# A nanobody against a bacterial universal stress protein

## The starting interface

The starting nanobody sat across a helix and a neighbouring strand of its target, a bacterial protein of the universal stress protein family. All structures and binding effects described here were computed, and confirming them would take experiments.

Target: MFERILYPTDFSDVSKKAMGYVKQLKDAGAKEVTVLHVIDERSLTGSVHEVFIDFMAVENELRKIADEECGKLVAQFLEKGLNAKFRIEKGIPFLEILKVSKEEKSSIIVIGSHGKSNIEEMLLGSVSEAVIRKADQPVLVVKR

Starting nanobody: EVQLVESGGGLVQAGGSLRLSCVASGITLSGRLLAWYRQPPGNERDWVATIIREVTYYADSVKGRFTVSRDNAKNTLYLQMNSLEPEDTATYYCWDQNDDIWGQGTLVTVSS

Numbering runs sequentially along each chain, with no antibody scheme. On the target helix, the nanobody's I52 touched A75, its T50 and W47 touched L78, and its Y57 lay over A75, L78 and E79. Along the strand, its Y37 and W47 met target N83, its W95 rested on target K85, and its L33 and Q97 met target F86.

All mutations were in the nanobody. Each variant was made from, and compared with, the best design so far, called the parent sequence.

## The strand edge and the helix face

The first variant combined T50A in CDR2 with Q97N and D99E in CDR3. T50 had touched target L78, Q97 had hydrogen-bonded to the backbone of target F86, and D99 had no lasting contact. The set was predicted to boost binding greatly and became the parent sequence.

The shorter N97 kept the backbone bond and lay against target K85 and F86, while A50 and E99 had no steady partners. The nanobody shifted, giving up target N83 and gaining a salt bridge from its D100 to target K85. Its W47 reached target E79, and its I52 moved from target A75 to F86. Shorter side chains may have allowed a better seating, but no single mutation can take the credit.

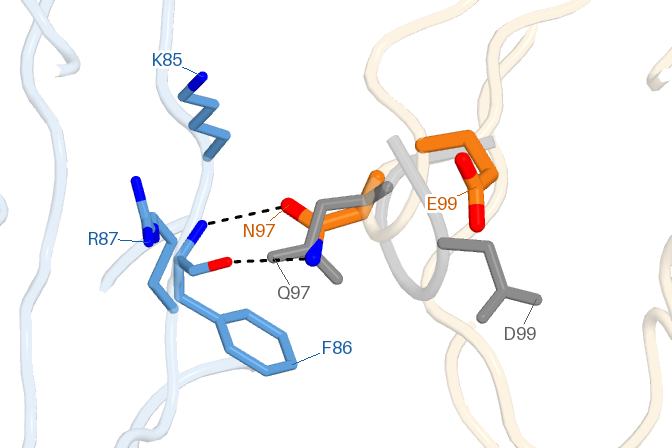
Q97N and D99E beside target K85, F86 and R87, with old side chains gray, new ones orange and target residues blue. The close-ups each come from a single predicted structure, whose polar contacts are dashed; the text follows the consensus of the predictions, so the two can differ.

I52P, Y57H and Y58F came together in CDR2. I52 had touched target D67, G71 and F86, Y57 had rested on target A75, and Y58 had grazed target E79. The modelled interaction got much weaker. H57 kept A75 and hydrogen-bonded to E79, but P52 retained only G71 and F58 had no steady contact. Lost packing or proline's backbone constraint may have contributed.

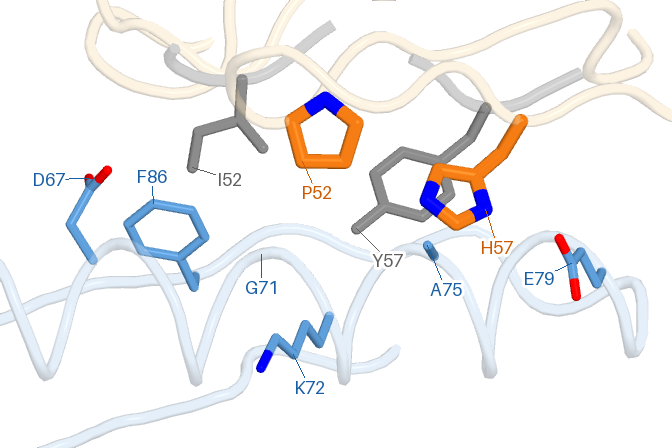
I52P and Y57H with target D67, G71, A75, E79 and F86.

Y57W enlarged the ring that rested on target A75. It was predicted to impair binding. The tryptophan covered target G71 and K72 as well as A75, so the contacts alone did not explain the loss.

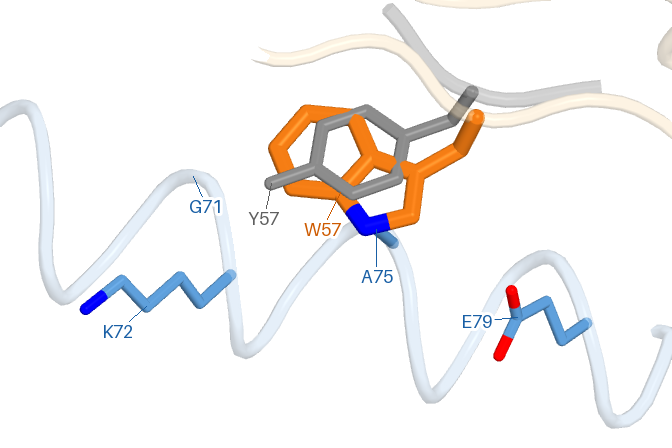
Y57W beside target G71, K72, A75 and E79.

I52V removed one carbon from the side chain touching target D67, G71 and F86. This was predicted to be helpful and was carried forward. Valine kept D67 and F86, and nanobody Y57 now reached target G71 and K72, perhaps because the smaller neighbour let it settle against the helix. Meanwhile, nanobody N97 stopped packing against F86, and nanobody D60 came near the like-charged target E79.

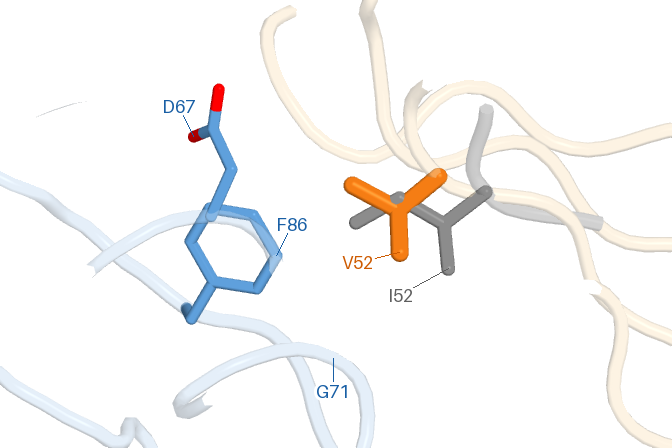
I52V with target D67, G71 and F86.

## Around target K85 and D67

W95D put a short acid in place of the CDR3 tryptophan lying on target K85. It was predicted to destabilize the complex severely, and no reliable pose emerged. Although aspartate could in principle pair with lysine, the broad ring probably gave packing that a charge could not replace.

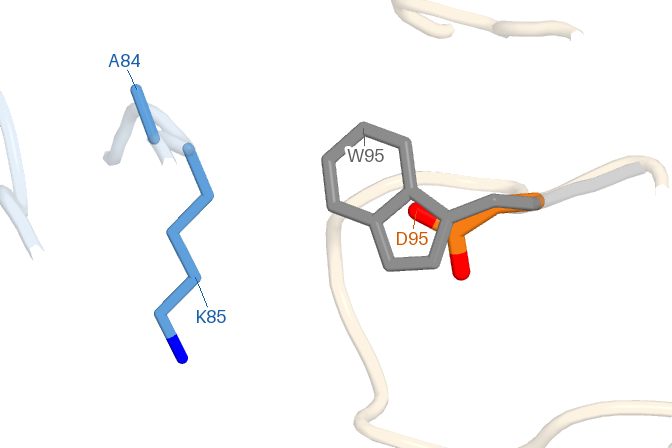
W95D, laid onto the parent's pose, near target A84 and K85.

R53W replaced the CDR2 arginine that lay against target K64 and formed a salt bridge with target D67. The mutation was predicted to be very harmful. The nanobody could not be placed with confidence, plausibly because tryptophan offered no positive charge to D67.

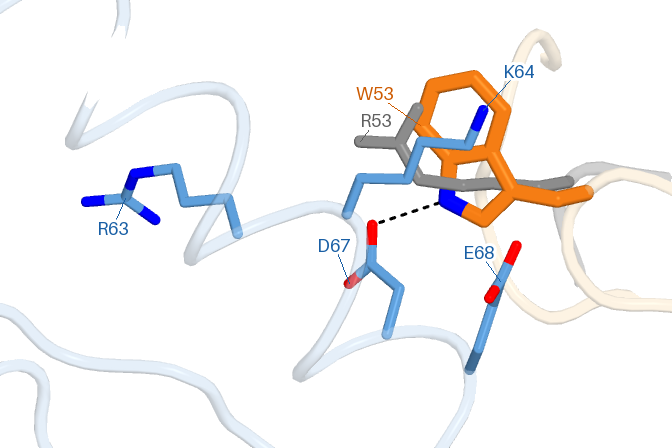
R53W with target R63, K64, D67 and E68.

N97 touched target K85 and hydrogen-bonded to the backbone of target F86. Its mutation to tryptophan, N97W, was predicted to diminish binding sharply and left the pose uncertain. A bulky ring probably could not reproduce the small amide's fit at the strand edge.

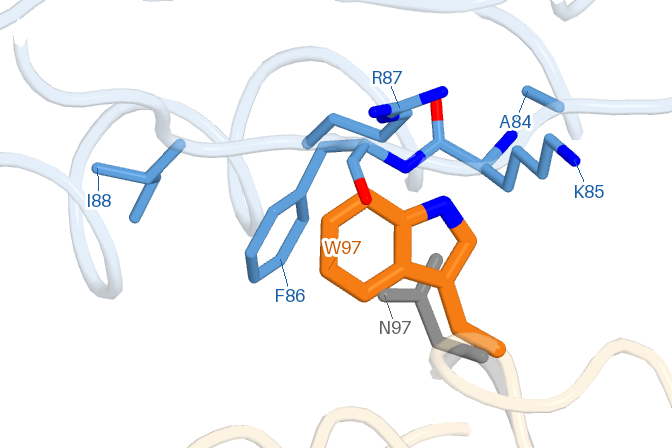
N97W, laid onto the parent's pose, along target A84 to I88.

A50T, R53Y and E54S were tried together. Of the old residues, only R53 had steady contacts, with target K64 and D67. The modelled interaction became far weaker, with no dependable pose. Losing the salt bridge was a likely contributor, though this variant did not separate the mutations.

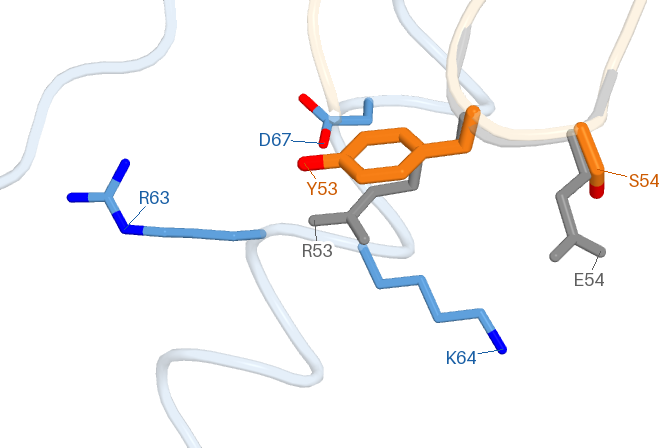
R53Y and E54S, laid onto the parent's pose, near target R63, K64 and D67.

G31F, V55L and D100A changed all three CDRs. G31 had brushed target D67, V55 had brushed target E68, and D100 had paired with target K85. Together they were predicted to impair binding heavily, and the pose was unresolved. Either the lost salt bridge or the added bulk near the acidic residues could have been responsible.

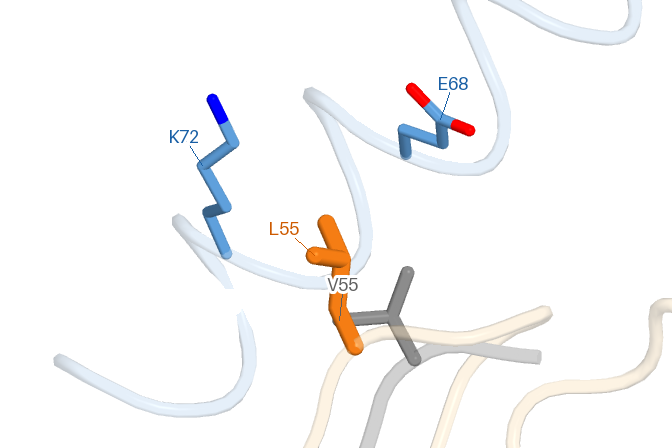
V55L beside target E68 and K72.

## The helix from target E68 to A75

Y57T removed a ring that now covered target G71, K72 and A75, at a position that also hydrogen-bonded to the K72 backbone. It was predicted to be very harmful, and no trustworthy placement was found. Threonine was probably too short to cover the shallow surface formed by glycine and alanine.

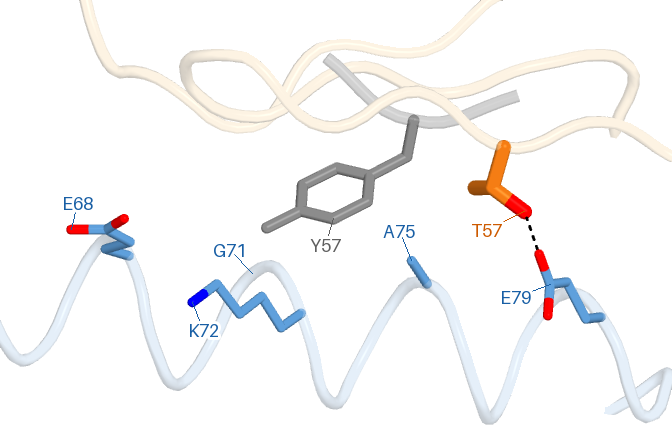
Y57T with target E68, G71, K72, A75 and E79.

Y57F took only the hydroxyl from the same tyrosine. The modelled interaction again got much weaker. Phenylalanine still covered target G71, K72 and A75, and nanobody W47 gained contact with A75, but the bond to the K72 backbone was gone. This suggested that the hydroxyl mattered along with the ring's size.

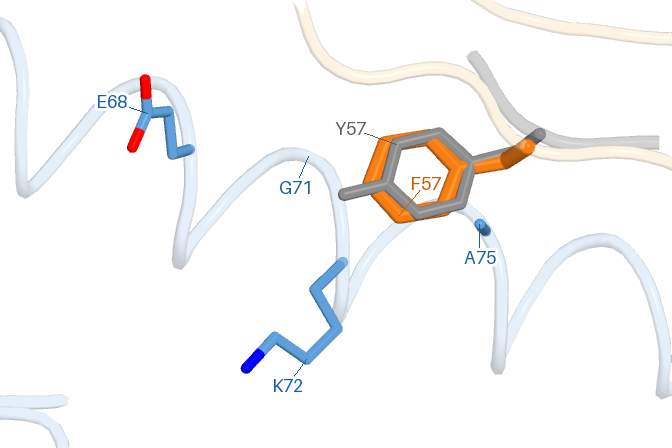
Y57F with target E68, G71, K72 and A75.

V55K put a long, positive side chain where valine had only grazed target E68. It was predicted to improve binding and joined the parent sequence. Lysine packed against E68. Greater reach and complementary charge probably helped, although no salt bridge was seen.

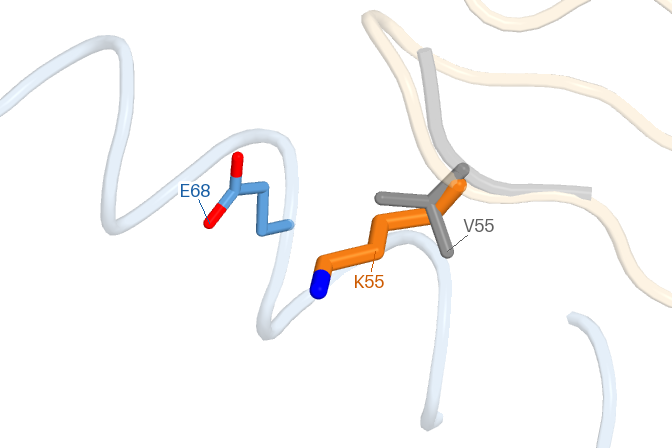
V55K beside target E68.

## CDR1 and the interface rim

L34V shortened a CDR1 residue with no lasting target contact. It was predicted to be harmless but brought no clear gain, so the parent sequence stayed. Valine also made no steady contact, which probably explained the small effect, though nanobody R53 picked up a contact with target E68.

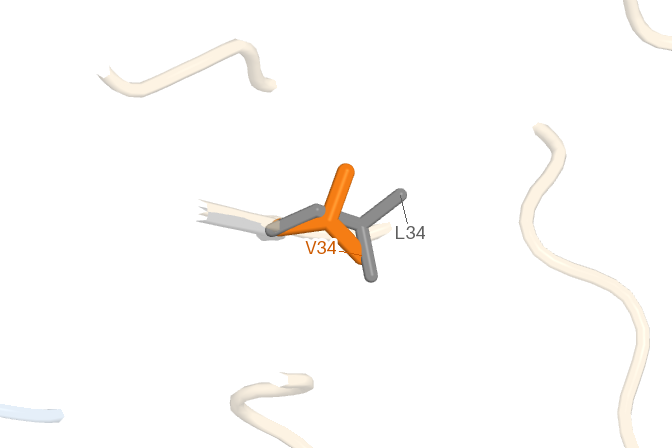
L34V, with no target residue close enough to be drawn.

G31H added a side chain where glycine had brushed target D67. The modelled interaction stayed about as strong, and the mutation was not kept. Histidine likewise only skimmed D67, suggesting that there was room for it but little to grip.

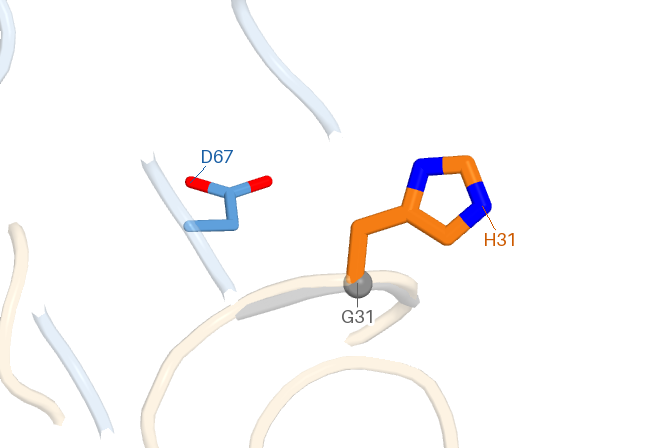
G31H near target D67.

V52I, Y58E and N98D were combined next. V52 had touched target D67 and F86, Y58 had grazed target E79, and N98 had no steady partner. The set was predicted to leave binding about unchanged and was not carried forward.

The pose shifted, with I52 on target G71, V74 and A75, E58 out of steady contact, and D98 near the like-charged target D67. Nanobody Y37, D46 and W47 engaged target N83, while W47 left target E79 and nanobody R53 lost its packing on target K64 and D67. Gains and losses may have cancelled.

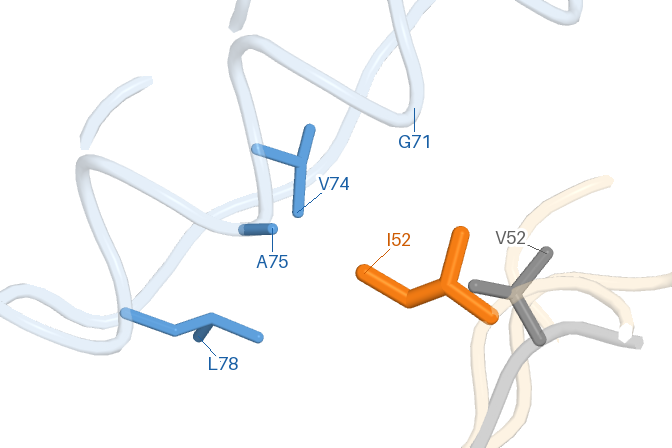
V52I, with the parent laid onto the new pose, beside target G71, V74, A75 and L78.

## Target D67 and the F86 backbone

R53L swapped the arginine that touched target K64 and paired with target D67 for a hydrophobic residue. It was predicted to destabilize the complex greatly. The nanobody took a different pose, with leucine on target V58, E61 and L62, suggesting that the charge pair had helped fix its position.

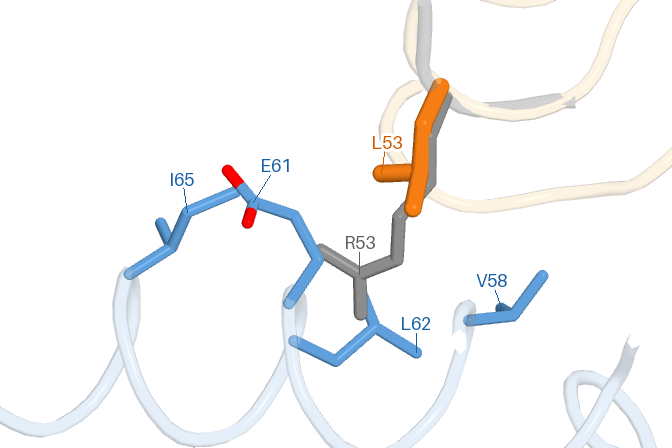
R53L, with the parent laid onto the new pose, near target V58, E61, L62 and I65.

R53Y, this time alone, replaced the same partner of target K64 and D67. It was predicted to diminish binding steeply, and no reliable pose remained. Tyrosine, like tryptophan and leucine, lacked the positive charge that this site appeared to need.

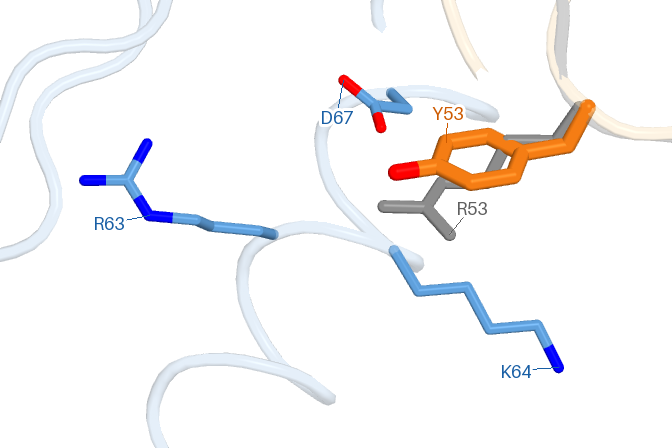
R53Y, laid onto the parent's pose, near target R63, K64 and D67.

N97F replaced the amide that touched target K85 and bonded to the target F86 backbone. The modelled interaction got far weaker, and the placement was uncertain. Phenylalanine's side chain cannot make that hydrogen bond and, like tryptophan, may have crowded the strand.

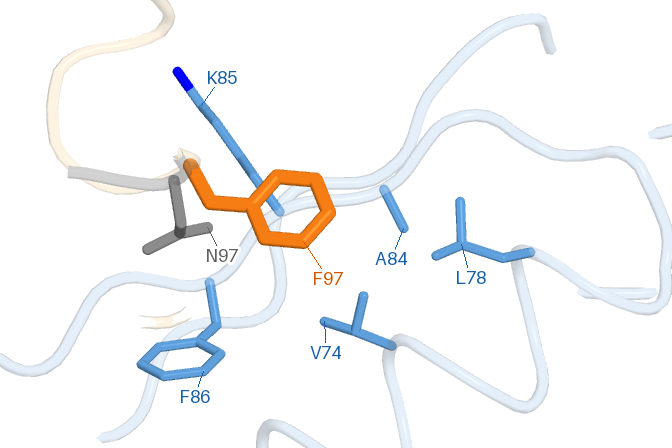
N97F, laid onto the parent's pose, with target V74, L78, A84, K85 and F86.

## The whole interface

The best design carried T50A, I52V, V55K, Q97N and D99E. It was predicted to bind far better than the starting nanobody, with a confidently modelled interface.

Final nanobody: EVQLVESGGGLVQAGGSLRLSCVASGITLSGRLLAWYRQPPGNERDWVAAIVREKTYYADSVKGRFTVSRDNAKNTLYLQMNSLEPEDTATYYCWDNNEDIWGQGTLVTVSS

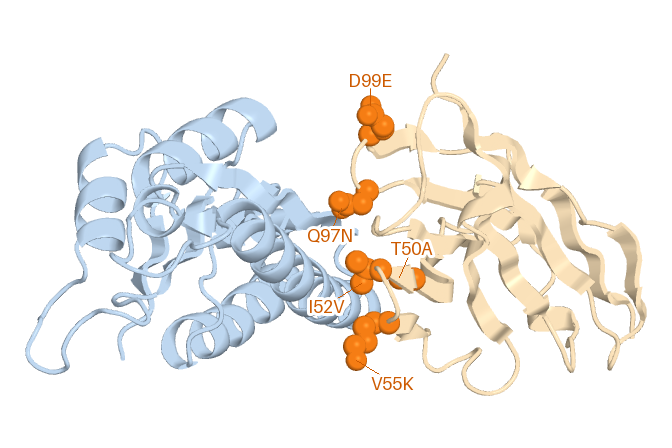
The final complex, with the target pale blue, the nanobody pale orange and side chains that differ from the start as orange spheres.

Along the target helix, the predictions favored positive side chains facing the acids: nanobody R53 at target D67 and nanobody K55 at target E68. They also favored a compact valine at nanobody position 52 and tyrosine at 57 over target G71, K72 and A75, although the tyrosine's backbone bond was not evident in the final model.

Along the strand, they favored a small amide at nanobody position 97 for the target F86 backbone, with tryptophan at 95 and probably an acid at 100 for target K85. Nanobody L33 and W47 added packing but were never varied. The changes to avoid, by these predictions, were uncharged replacements for R53, aromatic rings at 97, aspartate at 95, and even close relatives of tyrosine at 57.